# A nanobody against a bacterial histidine kinase/HSP90-like ATPase domain

The nanobody covered a mostly helical face of its target, a bacterial histidine kinase/HSP90-like ATPase domain-containing protein. Hydrophobic patches lay among charged side chains there, with a glycine-proline loop alongside.

Target sequence: MESQDFHKLLEQRRTFFCYSGLLSEDVLSTFSSIVREQVNEMEDDAEITKRVFGIFVEQAQNVIRYSKERIATGGTGTVAISRAEDGFLVEAINPMDEQNVVDLRQNLAELKVMDSKELRRAYKQRLRDGPPEGSKGAGLGFIEMARKADRFEFDFVGSTELLFVFKVWIKEVSS

Starting nanobody: QVQLVESGGGLVQPGRSLRLSCAASGYTSDIYNAAWYRQAPGKQRELVASINGYDSLDYADSVKGRFTISRDNGKNTVYLQMNSLKPEDTAVYYCNVFHSRYWGQGTQVTVSS

Modelled complex:
């Protein structure tokens, strides 16, 4: 891919933040103030800014936790933030272990059909149970993103290298 | 590897206050998601308070109005301010950050006359 083609792709997607590589809590902390500042410059509503930033953090932490390509301090993946027509898109992509797909797919499909009351109940219950030993499908972060999103979509793509894709849209409220 | 170190517990009389602290040892990352849990002898661990990356707060009904969770990202520390302590608050208190599966040693809070 030529450099101008890559630049045009980002312009077409209206992506203003993109990180691709080894993602750790330290890398996340380093970028957090920059991401918050960029969103604040684009959005006057503090609640929208909190939702966008909170979802960015959850997406990054999910890459760290769920990427098939992990080391002790982090995981490989991509997190990007783009302007959508009526708000923001926060997306994450990471390699996924096939052994984790069945449960994760089912858990996310269940979240997709829950209403706001069901999601709040699921979040409260998961919070009360605390984090279990080891990684399990839809964790606390996914439930909270489903609660805070206006829309979310997930997919498992590829055949040789399986990729997990999670997209969250946050709509701007009327100005 | 992240290690969570709770501190600030002790023996206090009913009605008094304590402030618990939780720091990630050898870790400089900001804290976005944090919770305090407690466990009394012979009982299951229960949620006390939580704060998430959206600044949403949750408290157990038994502590609402008396306890306050907060964080200081400049110090990578989470706090639990415990006011109007009661004997039923006696427990080992644990923090959890980054949705960690690791639990520290906890800090003992004992509320007794």
């Amino acid at each position: 891919m030529e450099s101008q083609d890559f630049h045009k792709l980002l312009e077409q997607r209206r992506t203003f933040f993109c990180y691709s590589g080894l993602l750790s809590e330290d890398v996340l902390s380093t970028f957090s103030s920059i991401v918050r500042e960029q969103v604040n410059e684009m959005e006057d509503d503090a609640e929208i800014t909190k939702r966008v930033f909170g979802i960015f953090v959850e997406q990054a932490q999910n890459v760290i936790r769920y990427s098939k390509e992990r080391i002790a301090t982090g995981g490989t993946g991509t997190v990007a933030i783009s302007r959508a027509e009526d708000g923001f898109l926060v997306e994450a992509i990471n390699p996924m272990d096939e052994q984790n797909v069945v449960d994760l797919r089912q858990n996310l499909a269940e979240l997709k059909v829950m209403d706001s009351k069901e999601l709040r109940r699921a979040y409260k219950q998961r919070l009360r149970d605390g984090p279990p030993e080891g990684s399990k499908g839809a964790g606390l972060g996914f439930i909270e993103m489903a609660r805070k999103a206006d829309r979310f979509e997930f997919d498992f793509v590829g055949s040789t290298e399986l990729l997990f894709v999670f997209k969250v849209w946050i709509k701007e409220v009327s100005s | 590897q992240v290690q969570l170190v709770e501190s600030g517990g002790g023996l206090v009389q009913p009605g008094r206050s304590l402030r618990l602290s939780c720091a990630a040892s050898g870790y400089t990352s900001d804290i976005y998601n944090a919770a305090w849990y407690r466990q009394a002898p012979g009982k299951q661990r229960e949620l006390v308070a939580s704060i998430n990356g959206y600044d949403s707060l949750d408290y157990a009904d038994s502590v609402k109005g008396r306890f306050t969770i907060s964080r200081d990202n400049g110090k990578n520390t989470v706090y639990l301010q415990m006011n109007s302590l009661k004997p039923e608050d006696t427990a080992v208190y644990y923090c959890n950050v980054f949705h960690s599966r690791y639990w520290g040693q906890g800090t003992q809070v004992t509320v007794s006359s």

Nothing here was measured: the structures were predicted, and every binding outcome was inferred from them. Numbering runs sequentially along each chain and follows no antibody scheme. Each step modified the parent, the best design so far, and its substitutions were kept only if predicted binding improved.

## Step 1: Y32N, S56A, N96D, S100G

With Y32N, S56A, N96D and S100G, the nanobody was predicted to bind far worse, and it could not be placed reliably on the target. Its Y32, in CDR1, had rested against target L28, F53 and V57 while hydrogen-bonding to S32, and asparagine would cover little of that patch. Binder N96 had met target P131, whereas both serines were peripheral. No single substitution could be blamed.

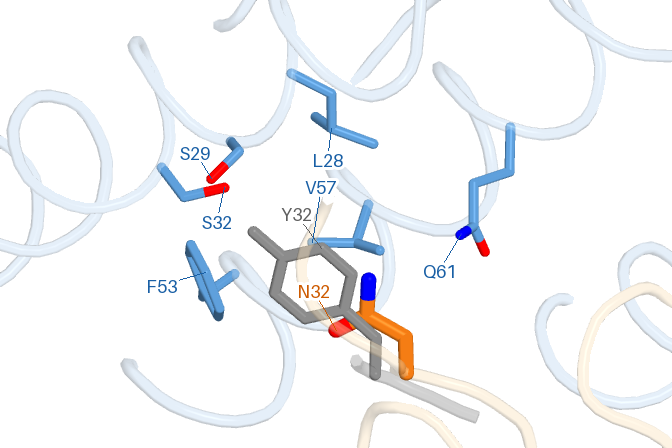
Y32N near target L28, F53 and V57, with the old side chain gray, the new one orange and target residues blue. Dashes in these pictures mark polar contacts in a single prediction; the text counts only contacts that most of the models share.

## Step 2: Y27K, Y32F, S50K, D58S

Y27K, Y32F, S50K and D58S made predicted binding much worse, leaving no dependable model of the complex. In the parent, Y27 lay against target E25, S50 against target L127, and D58 formed a salt bridge with target K124. Removing that acid while adding a lysine nearby may have set positive charges against each other.

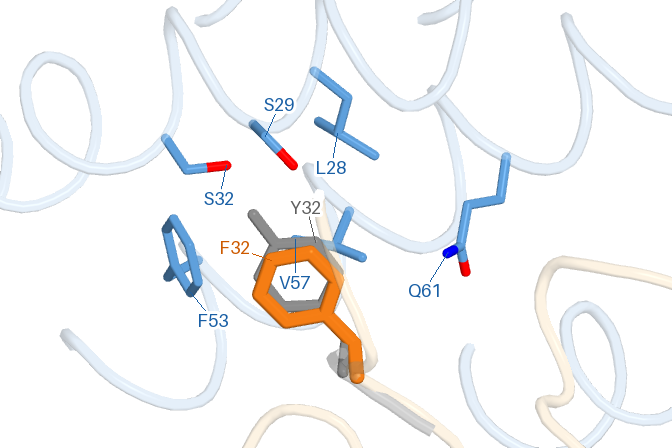
Y32F, laid onto the parent's pose, beside target S32, F53 and V57.

## Step 3: Y27T, D30G, N33M, S56K

The variant carrying Y27T, D30G, N33M and S56K was predicted to bind far worse, and its placement was uncertain. Methionine could not reproduce the hydrogen bonds from binder N33 to target E58 and Q61. Glycine may also have loosened CDR1 where the D30 backbone had bonded to target S29.

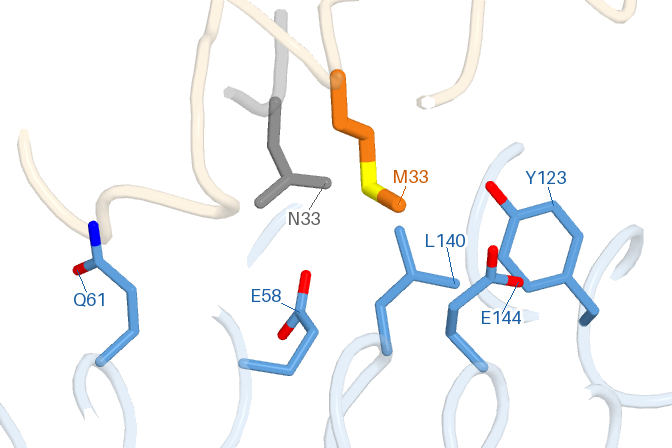
N33M with target E58, Q61 and Y123.

## Step 4: D30H, N33I, N52S, F98K

Predicted binding fell sharply with D30H, N33I, N52S and F98K, and no convincing complex emerged. Binder N33 had hydrogen-bonded to target E58 and Q61, and binder N52 to target Y123 and E144. Losing both amides plausibly undid this polar network, although the F98 ring beside target E25 was removed too.

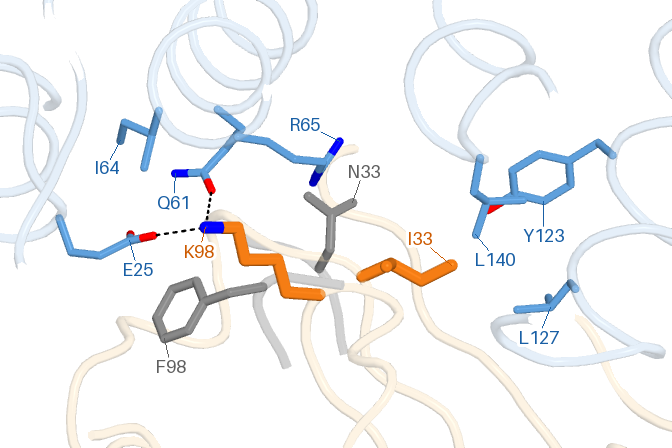
F98K and N33I among target E25, Q61, R65 and L127.

## Step 5: Y32K, Y54W, F98Y, R101Y

Together, Y32K, Y54W, F98Y and R101Y gave a design predicted to bind much worse, with no trustworthy orientation. Lysine would bring charge to the hydrophobic patch under binder Y32. In CDR2, tryptophan may have been too bulky for the site Y54 occupied among target R51, G54, I55, E58, E144 and K148.

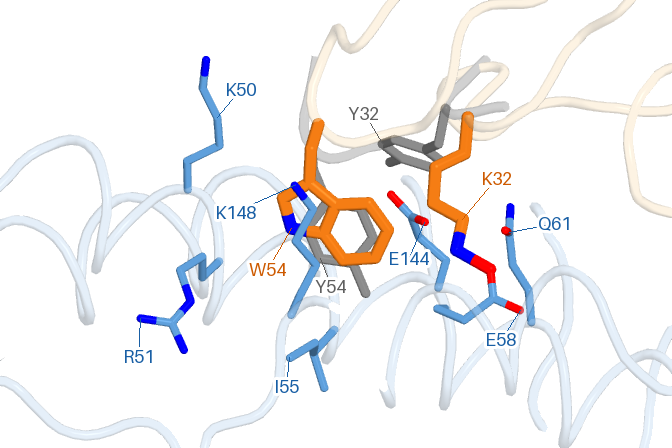
Y54W and Y32K with target R51, I55, E58 and K148.

## Step 6: S100N

S100N alone left predicted binding about the same, so the starting design remained the parent. The new CDR3 asparagine sat against target P131, which serine had only grazed. Binder F98 gained contact with target Q61, but CDR1 shifted, losing among other things a hydrogen bond to target D26. Gains and losses apparently cancelled.

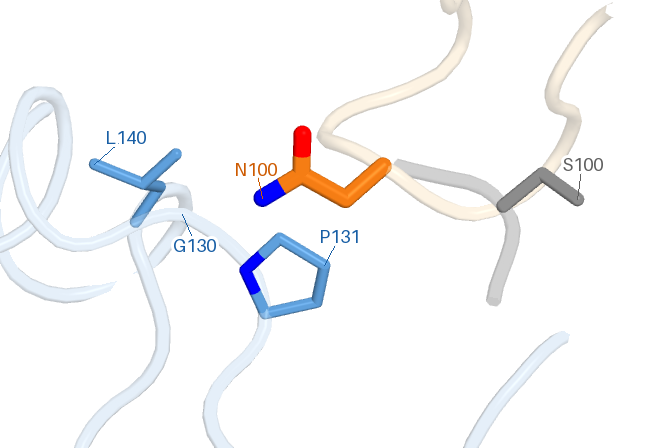
S100N beside target G130, P131 and L140.

## Step 7: Y32V, D55W, S56N, R101Y

The combination of Y32V, D55W, S56N and R101Y was predicted to bind far worse and yielded no reliable complex. Binder D55 and S56 had only brushed the target, and R101 had no consistent partner. Valine's short reach toward target F53 and V57 was therefore a reasonable suspect, though the added aromatic bulk could also have interfered.

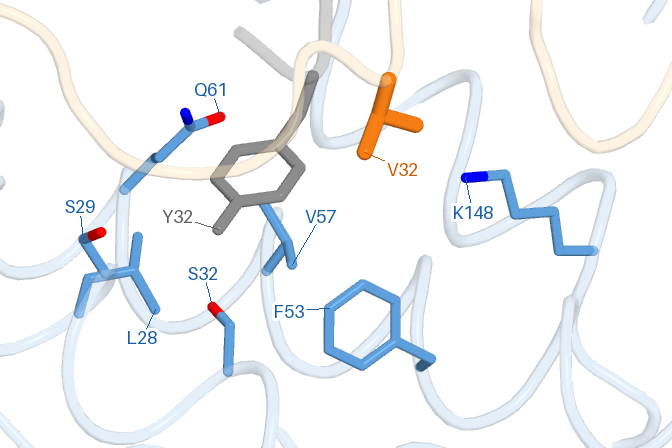
Y32V facing target L28, F53 and V57.

## Step 8: Y27F, S29D, Y32T, R101N

After Y27F, S29D, Y32T and R101N, predicted binding was much worse and the binding mode was unresolved. Binder S29 had hydrogen-bonded to the backbone of target E25 and D26, an acidic spot likely to repel aspartate. Threonine at binder position 32 also gave up the ring that covered target F53 and V57.

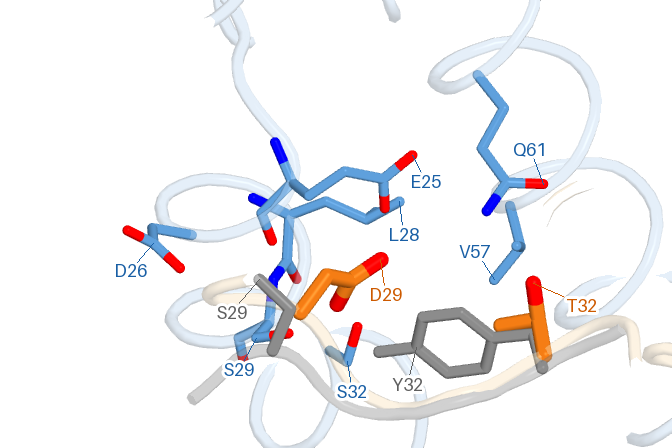
Y32T and S29D, laid onto the parent's pose, near target E25, D26 and V57.

## Step 9: S29H, Y32L, N33K, Y54Q

A nanobody with S29H, Y32L, N33K and Y54Q was predicted to bind far worse. Every replaced residue had engaged the target, binder S29 and N33 mainly through hydrogen bonds and the tyrosines through broad packing. Without a credible model of the new complex, the contributions could not be separated.

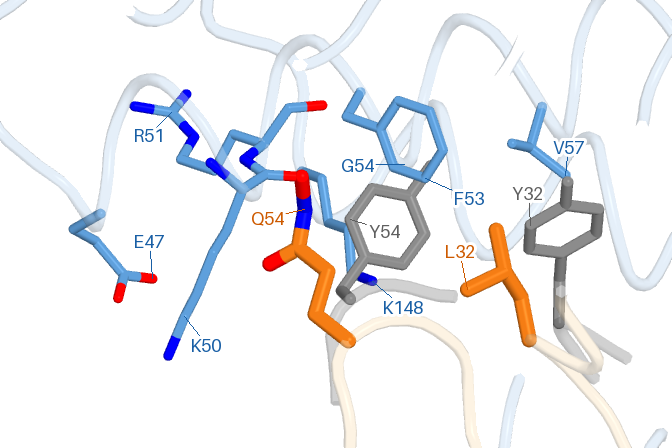
Y54Q and Y32L with target R51, F53, V57 and K148.

## Step 10: Y32H, S56N, D58E, F98V

Y32H, S56N, D58E and F98V made no appreciable difference to predicted binding and were not kept. Histidine still covered target F53 and V57, suggesting that another flat ring could serve there. Binder N56 hydrogen-bonded to target K148, the new glutamate preserved the salt bridge to target K124, and valine met target Q61. Against that, binder S29 lost some of its contact with target E25 and D26.

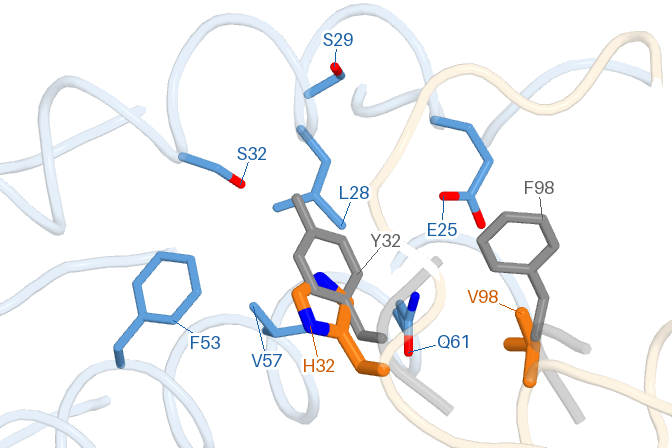
Y32H and F98V near target F53, V57 and Q61.

## Step 11: Y54I

On its own, Y54I made predicted binding far worse, and the nanobody no longer had a well-defined position. This isolated the CDR2 tyrosine, which had reached from target R51, G54, I55 and E58 across to E144 and K148. A shorter, branched side chain probably could not span that site, so hydrophobicity alone seemed insufficient.

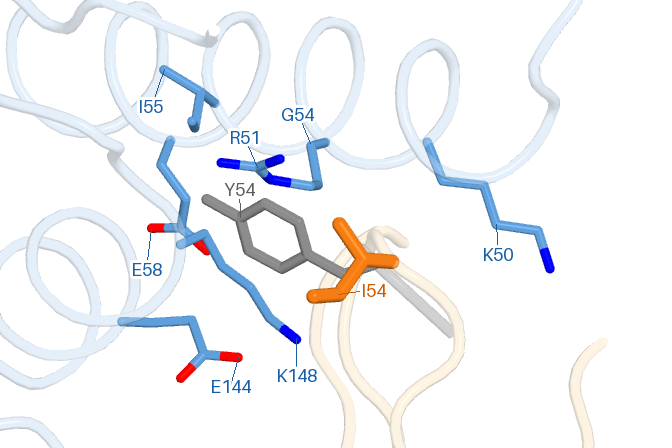
Y54I, laid onto the parent's pose, among target R51, G54, E144 and K148.

## Step 12: S29G, Y32H, S50T, S100R

With S29G, Y32H, S50T and S100R, the design was predicted to bind much worse, and its arrangement was doubtful. Histidine had been tolerated in step 10, which pointed toward the other substitutions or their combination. Glycine removed the hydroxyl beside target E25 and D26, and threonine may have crowded target L127.

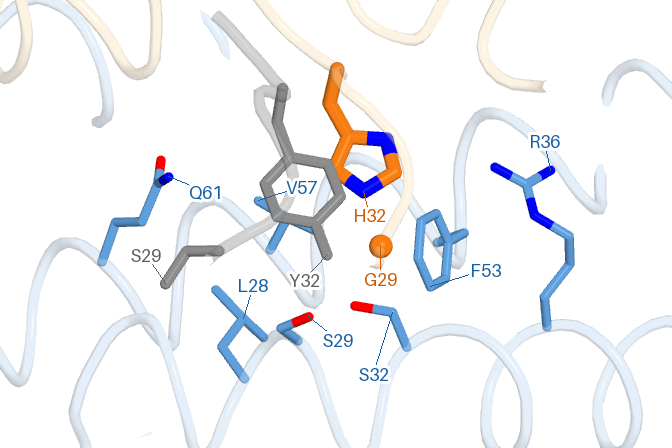
Y32H and S29G near target L28, S32, F53 and V57.

## Step 13: N33D

N33D was predicted to bind better and became the parent. The contacts did not explain why. This CDR1 residue traded hydrogen bonds to target E58 and Q61 for a negative charge close to E58, normally an unfavorable exchange, and binder D30 lost its backbone bond to target S29.

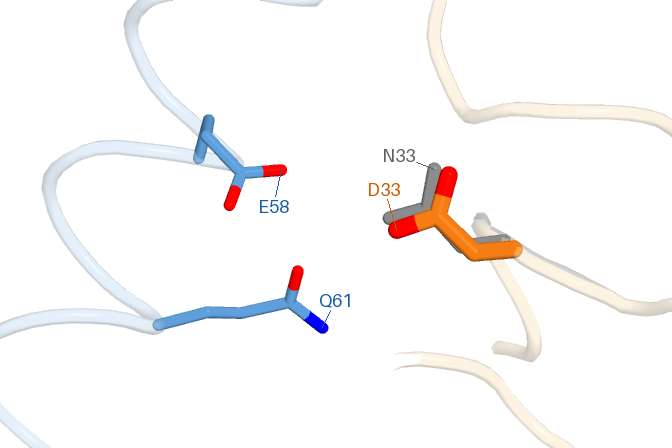
N33D beside target E58 and Q61.

## Step 14: Y27D, D58G, F98V, S100D

Adding Y27D, D58G, F98V and S100D to the new parent made predicted binding far worse, with no secure placement. In that parent, Y27, F98 and S100 had little or no target contact, whereas D58 paired with target K124 and leaned on L127. Losing this acid was a plausible cause, as in step 2, but neither step isolated it.

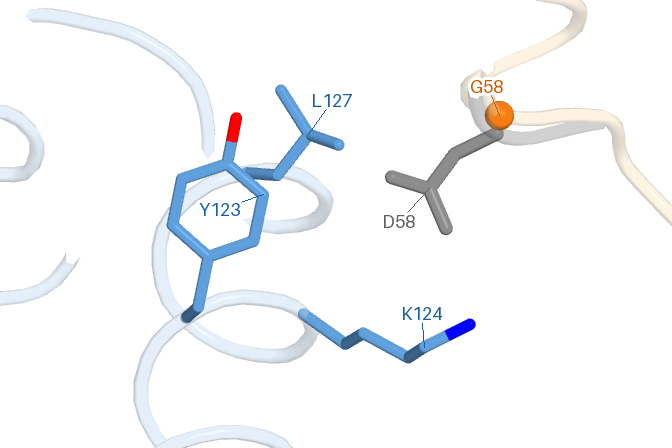
D58G, laid onto the parent's pose, with target Y123, K124 and L127.

## Step 15: G53A

G53A improved predicted binding and was carried forward alongside N33D. The CDR2 glycine had only skimmed target G54, whereas alanine's methyl group reached target V57. Neighboring binder Y54 gained contact with target E58, and the backbone bond from binder D30 to target S29 returned. The methyl probably filled a small gap and may have steadied the loop.

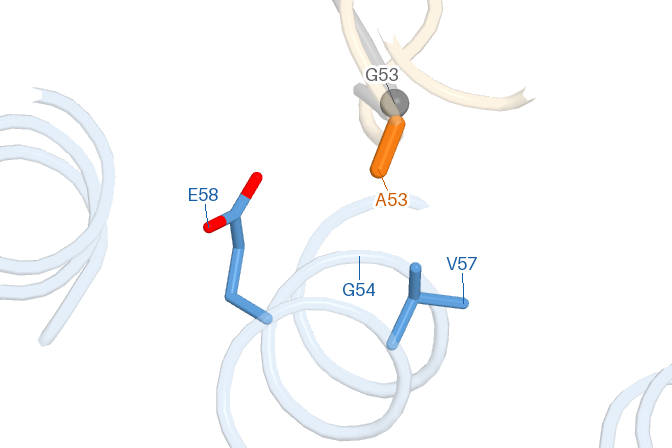
G53A next to target G54, V57 and E58.

## Step 16: D33N, D58E, S100N, R101P

The design with D33N, D58E, S100N and R101P was predicted to bind better and replaced the parent. Restoring binder N33 recovered the hydrogen bonds to target E58 and Q61. The longer acid at binder position 58 formed salt bridges with target R120 as well as K124, while binder N100 and P101 only grazed target P131. The polar gains offered a likely explanation, though the credit belonged to the whole set.

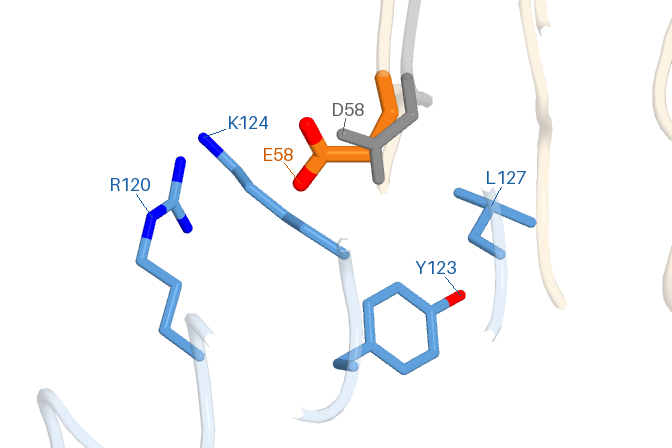
D58E with target R120, K124 and L127.

## Step 17: Y32F

Y32F was predicted to bind about as well as the parent, which was retained. Phenylalanine kept the contacts with target L28, F53 and V57 but lost the hydrogen bond to target S32, which binder D30 picked up. The hydroxyl thus seemed dispensable here, suggesting that Y32F alone did not explain step 2.

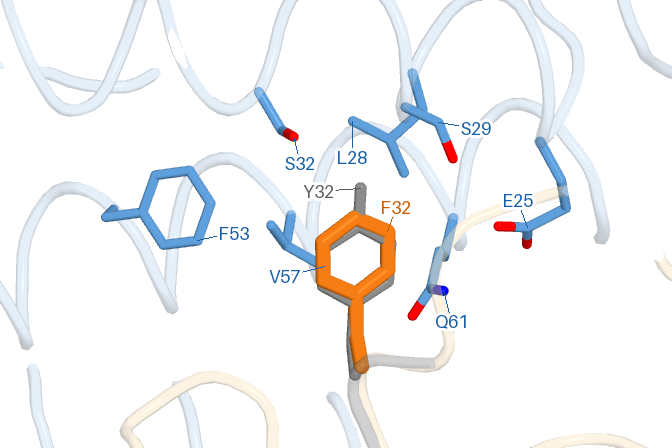
Y32F against target L28, S32, F53 and V57.

## The final design and what the target favored

The best design came from step 16 and was predicted to bind far better than the start, with a confidently modelled interface. It carried G53A, D58E, S100N and R101P, position 33 having returned to asparagine.

Final nanobody: QVQLVESGGGLVQPGRSLRLSCAASGYTSDIYNAAWYRQAPGKQRELVASINAYDSLEYADSVKGRFTISRDNGKNTVYLQMNSLKPEDTAVYYCNVFHNPYWGQGTQVTVSS

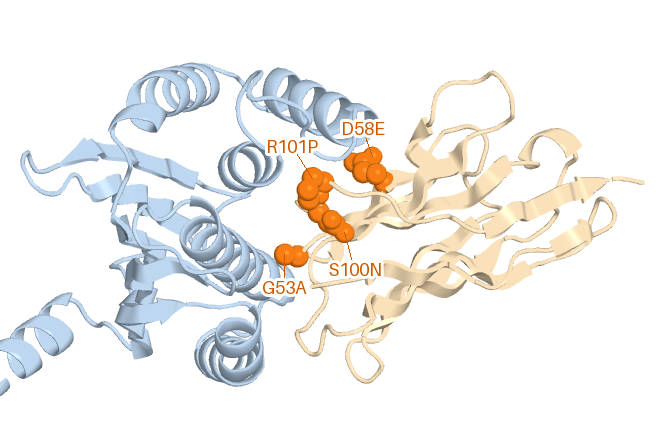
The final complex, with the target pale blue, the binder pale orange and side chains that differ from the start as orange spheres.

The predictions favored a CDR2 with tyrosine at 54 and alanine at 53 against target V57, both supported by single substitutions. They also favored, less directly, an acid at binder position 58 facing target R120 and K124, and a flat ring at binder position 32 over target F53 and V57.

Small polar side chains at binder positions 29, 33 and 52 supplied hydrogen bonds around the target's acidic residues, although the choice between asparagine and aspartate at 33 remained unsettled. Framework Y37, L47 and W103 covered target L127 and the adjoining loop but were never varied.

The clearest thing to avoid was isoleucine in place of binder Y54. Combinations that removed the ring at 32, the serine at 29 or the acid at 58, or put a hydrophobic or basic residue at 33, were also consistently predicted to bind far worse.